# Designing an antibody against a DUF2190 family protein

The target is a DUF2190 family protein from Micrococcales, possibly a single domain of it. Its site combines several loops with neighbouring strands and a short helical stretch. The binder is an antibody Fv, numbered sequentially along each chain.

Target sequence: MAGQNVIVALSISPQVLLSQQLAITEAALYTVPAATSVKIAQGTLCNVTSAPVVVYLSIVKAGGTMGDGTHRVISGYSLLANDTLSLRDYLGGAMLGPGDFIAGYSSTATAVDLVISGTVHA

Starting design: VH: EVQLVESGGGLVQPGGSLRLSCAASEFTISSYIMSWVRQAPGKGLEWVSVIYPGGDTHYADSVKGRFTISRDSSKNTLYLQMNSLRAEDTAVYYCARVLDDFYFDYWGQGTLVTVSS VL: DIQMTQPPSPLFASVGDRVTITCRASQSISYELAWYQQKPGKAPKLLIYKASTLASGVPSRFSGSGSETEFTLTISSLQPDDFATYYCQQAYQLPITFGQGTKVEIK

All structures here are modelled, so read every effect on binding as a prediction, not a measurement. Each round is compared with the baseline, the best design up to that point.

## The heavy-chain CDR-H2 loop

Round 1: What does heavy-chain Tyr52Ala do?

Prediction: The variant ranks lower, and the baseline stays. Tyr52 hydrogen-bonds to the backbone of target Ile24 and rests against target Thr25 and Tyr105. With alanine, the antibody has no reliable modelled position on the target, probably because a methyl group replaces neither ring nor hydroxyl.

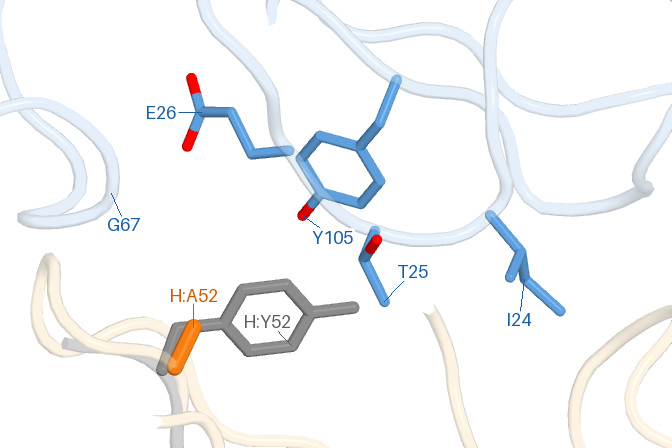
Heavy-chain Tyr52Ala overlaid on the earlier pose, with the old side chain gray, the new one orange, and target residues including Ile24, Thr25 and Tyr105 blue. Throughout, dashed lines are the polar contacts of just the one model drawn; the discussion ignores those that don't recur across predictions.

Round 2: How does heavy-chain Tyr52Pro fare?

Prediction: It is expected to be a weaker binder and is set aside. The binding arrangement is again uncertain. Proline lacks tyrosine's reach and hydrogen-bonding group, and may also constrain the loop.

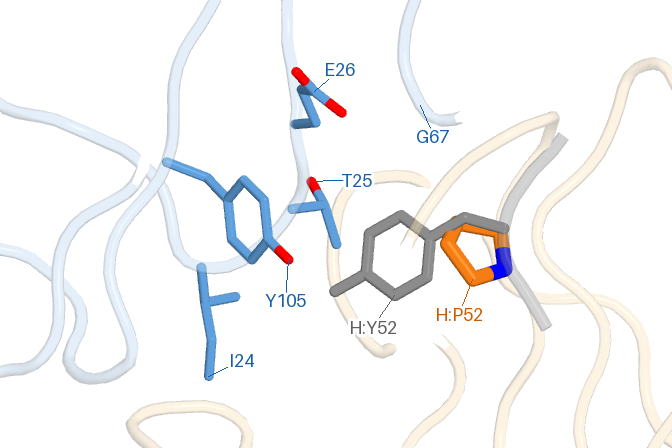
Heavy-chain Tyr52Pro overlaid on the earlier pose, near target Ile24, Thr25 and Tyr105.

## The light chain and target residues 108 to 110

Round 3: What follows from light-chain Tyr92Ser?

Prediction: Predicted affinity is lower, so tyrosine stays. In CDR-L3, Tyr92 lies against target Thr108 and Ala109 and forms a backbone-to-backbone hydrogen bond with Ala109. The serine variant cannot be placed with confidence. Serine could make the same backbone bond, which suggests that the ring matters.

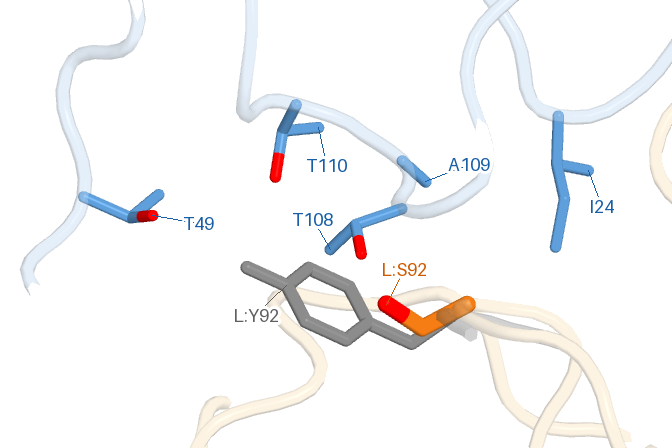
Light-chain Tyr92Ser overlaid on the earlier pose, near target Thr108, Ala109 and Thr110.

Round 4: What about light-chain Glu32Phe?

Prediction: This design ranks higher and becomes the baseline. Glu32, in CDR-L1, contacts target Ala109, while phenylalanine covers both Ala109 and Thr110. A broad nonpolar ring plausibly suits their methyl groups better than a carboxylate does.

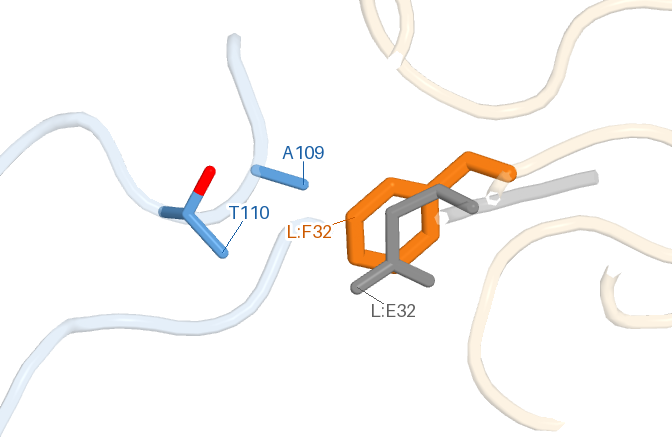
Light-chain Glu32Phe beside target Ala109 and Thr110.

Round 5: What happens with light-chain Phe32Leu?

Prediction: The result ranks worse, and Phe32 is retained. Leucine only grazes target Ala109 and loses Thr110. Being hydrophobic seems insufficient without the ring's reach and flat face.

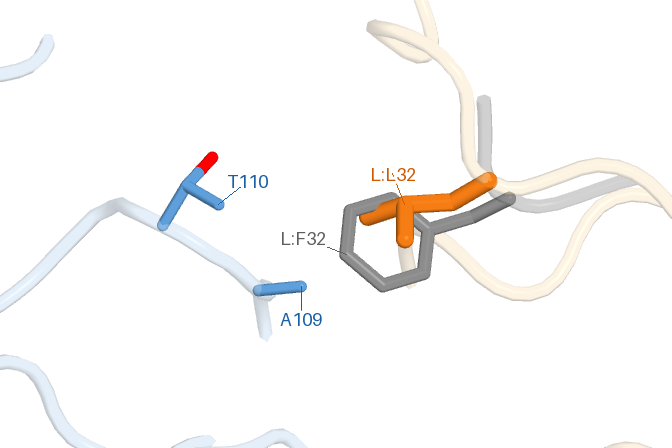
Light-chain Phe32Leu beside target Ala109 and Thr110.

## Around target Ile24

Round 6: How do heavy-chain Tyr52Ile and Asp101Val perform together?

Prediction: The pair ranks far lower and is dropped. In this baseline, Tyr52 leans on target Tyr105, and Asp101 in CDR-H3 lightly brushes target Ile24 and Thr25. The variant has no dependable docking geometry. Losing tyrosine fits the earlier results, but the effects of these substitutions cannot be separated.

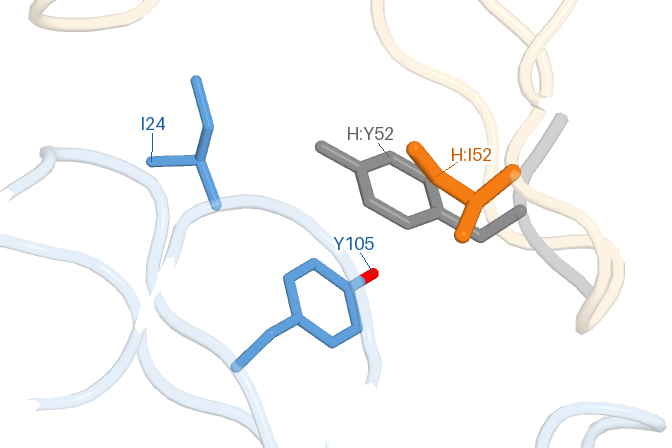
Heavy-chain Tyr52Ile with target Ile24 and Tyr105.

Round 7: What is the effect of light-chain Leu94Glu?

Prediction: Predicted affinity is much lower, leaving the baseline unchanged. Leu94, in CDR-L3, sits against target Ser107 and shares a backbone hydrogen bond with it. With glutamate, the complex is no longer modelled reliably. A likely cause is the cost of burying a charge near nonpolar target Ile24.

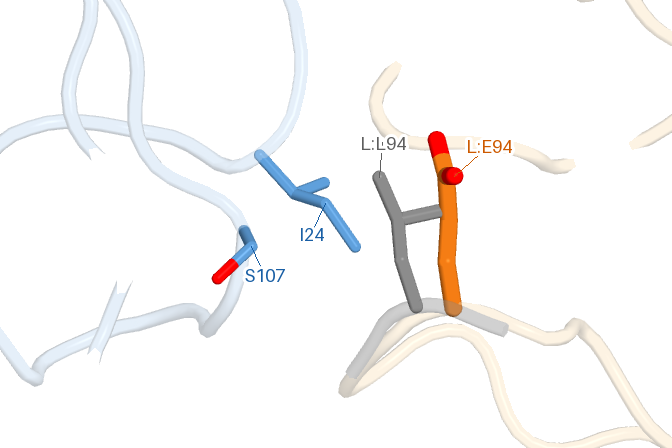
Light-chain Leu94Glu with target Ile24 and Ser107.

Round 8: Where does light-chain Ala91Trp lead?

Prediction: It is expected to be a far weaker binder and is discarded. Ala91, also in CDR-L3, makes only glancing contact with target Ile24, and the tryptophan variant finds no convincing placement. There may be too little room for a large ring.

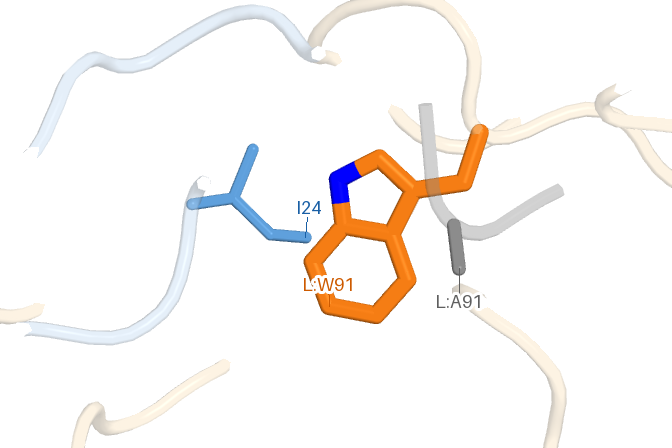
Light-chain Ala91Trp near target Ile24.

Round 9: What comes of pairing heavy-chain Pro53Lys with light-chain Ala91Ser?

Prediction: The combination ranks better, and both substitutions are carried forward. In CDR-H2, Pro53 has a backbone hydrogen bond with target Asp68, whereas Lys53 makes no consistent target contact. Ser91 stays lightly in touch with target Ile24 and also brushes Ala109.

Elsewhere, heavy-chain His58 gains a hydrogen bond to target Tyr105, and heavy-chain Gly54 loses its backbone bond with target Gly69. These shifts do not clearly explain the gain, and neither substitution can be credited alone.

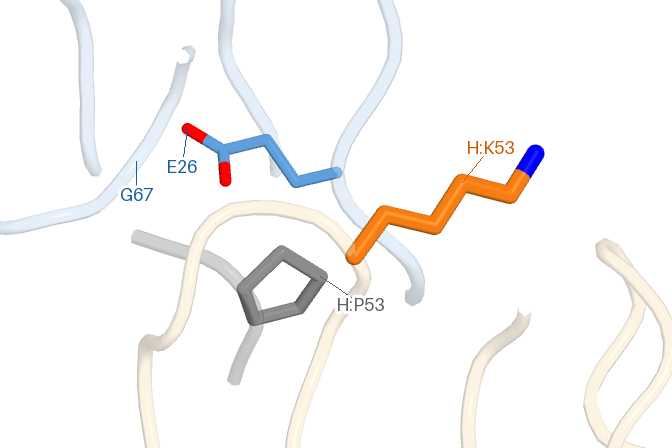
Heavy-chain Pro53Lys with target Glu26 and Gly67.

## The CDR-H3 and CDR-L3 loops

Round 10: What do heavy-chain Phe102Tyr and light-chain Gln93His do together?

Prediction: This variant ranks lower, so neither is kept. Tyr102 retains phenylalanine's contact with target Thr25 and adds Ile24. His93 preserves glutamine's hydrogen bond to target Thr108 but loses the close fit against it.

Meanwhile, heavy-chain Tyr52 loses its bond to the target Ile24 backbone, and heavy-chain Asp56 no longer rests on target Tyr105. Those losses may outweigh the new contact, though either substitution could be responsible.

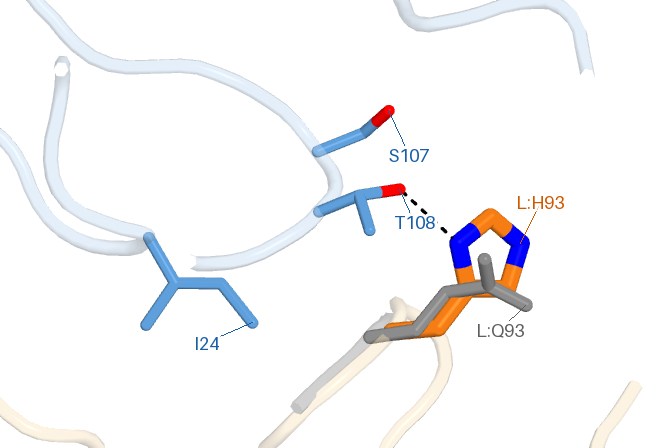
Light-chain Gln93His with target Ile24, Ser107 and Thr108.

Round 11: How does light-chain Leu94Trp compare?

Prediction: It ranks about the same, and Leu94 stays. Tryptophan keeps leucine's contact with target Ile24 and its backbone bond with Ser107, while adding packing against target Tyr56, Tyr105 and Ser107. Heavy-chain Gly55 also gains a backbone bond with target Gly67. The position appears to accept a larger hydrophobic group, but extra contacts bring no clear benefit.

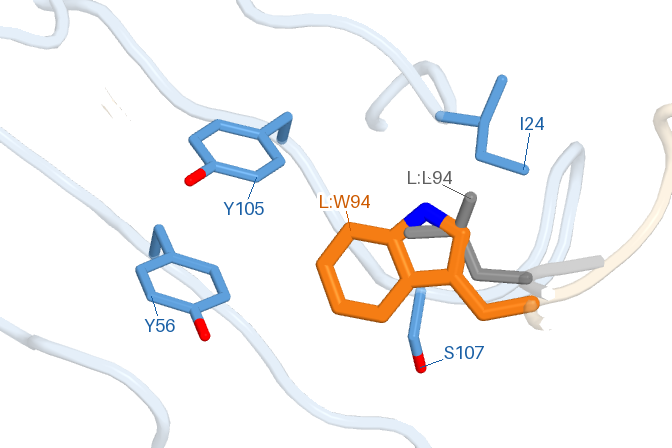
Light-chain Leu94Trp among target Ile24, Tyr56, Tyr105 and Ser107.

Round 12: What results from light-chain Tyr92Gln?

Prediction: Predicted affinity is lower, and the baseline stands. Glutamine keeps the backbone bond with target Ala109 and adds a side-chain bond to that residue's backbone. However, tyrosine's packing against Thr108 and Ala109 disappears, as does the bond from light-chain Gln93 to target Thr108. As with serine, a polar side chain seems a poor trade for the ring.

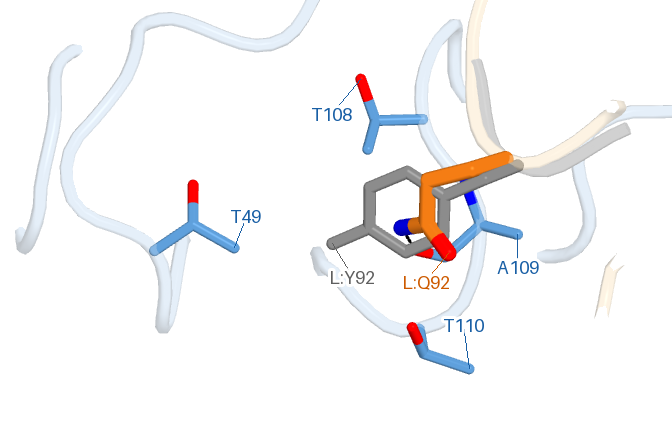
Light-chain Tyr92Gln with target Thr108, Ala109 and Thr110.

## The heavy chain beside target Thr25 and Glu26

Round 13: What changes with heavy-chain Ile33Glu?

Prediction: The design is expected to be a stronger binder and becomes the baseline. Like isoleucine, Glu33 in CDR-H1 rests on target Thr25, but it also hydrogen-bonds to the backbone of target Glu26. Heavy-chain Lys53 gains a bond to that backbone too, and heavy-chain framework residue Arg71 gains one to the backbone of target Gly67. This network may outweigh the repulsion between the two nearby glutamates.

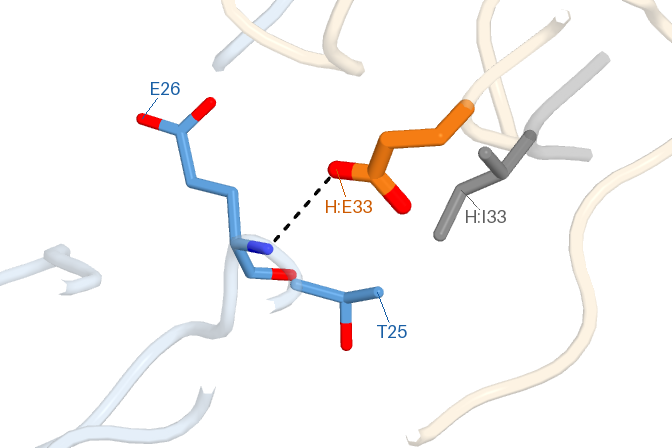
Heavy-chain Ile33Glu beside target Thr25 and Glu26.

Round 14: How does heavy-chain Tyr52Trp fare?

Prediction: It ranks far worse, so Tyr52 remains. Tryptophan still contacts target Thr25 and Tyr105, but trades the hydrogen bond to the Ile24 backbone for one to Tyr105. Heavy-chain Gly55 and Asp56 gain backbone bonds with target Gly67, and Asp56 meets target Asp68, yet heavy-chain Glu33 loses its contacts with Thr25 and Glu26. The bulkier ring may displace its neighbours while lacking tyrosine's well-placed hydroxyl.

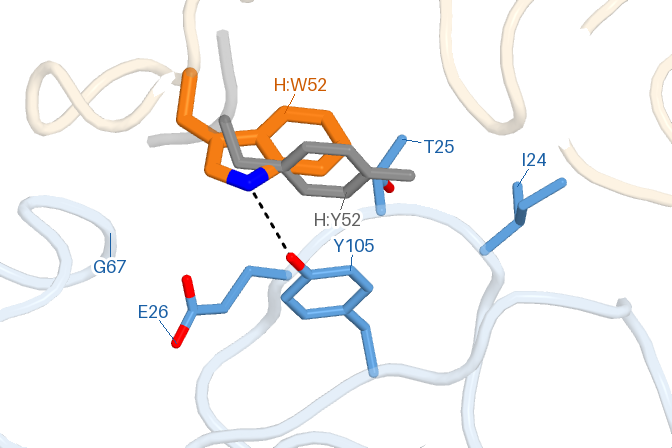
Heavy-chain Tyr52Trp with target Ile24, Thr25, Glu26 and Tyr105.

## The whole interface

The best design comes from round 13 and carries heavy-chain Ile33Glu and Pro53Lys with light-chain Glu32Phe and Ala91Ser. It ranks far higher than the start, and its interface is modelled with confidence.

Final design: VH: EVQLVESGGGLVQPGGSLRLSCAASEFTISSYEMSWVRQAPGKGLEWVSVIYKGGDTHYADSVKGRFTISRDSSKNTLYLQMNSLRAEDTAVYYCARVLDDFYFDYWGQGTLVTVSS VL: DIQMTQPPSPLFASVGDRVTITCRASQSISYFLAWYQQKPGKAPKLLIYKASTLASGVPSRFSGSGSETEFTLTISSLQPDDFATYYCQQSYQLPITFGQGTKVEIK

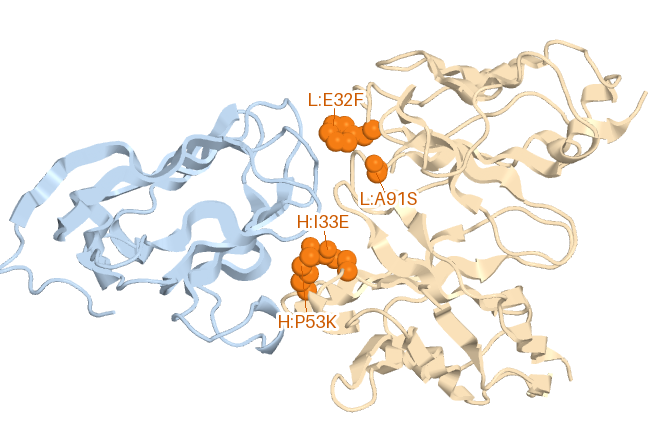
The final complex, with the target pale blue, the binder pale orange and side chains that differ from the start as orange spheres.

On the heavy chain, the predictions favor Tyr52, with its ring against target Thr25 and Tyr105 and its hydrogen bond to the Ile24 backbone. They also favor Glu33, which reaches the target Glu26 backbone alongside Lys53. Supporting contacts, not tested individually, include the salt bridge from Asp56 to target Arg72, the bond from His58 to target Tyr105, and Phe102 against target Ile24 and Thr25.

On the light chain, they favor aromatic rings at 32 and 92 to cover target Thr108 to Thr110, with Gln93 bonding to Thr108. Position 91 appears to need a small side chain, and position 94 a hydrophobic one beside target Ile24.

The changes to avoid, by these predictions, are replacing heavy-chain Tyr52, removing either light-chain ring, and putting bulk at light-chain 91 or negative charge at light-chain 94.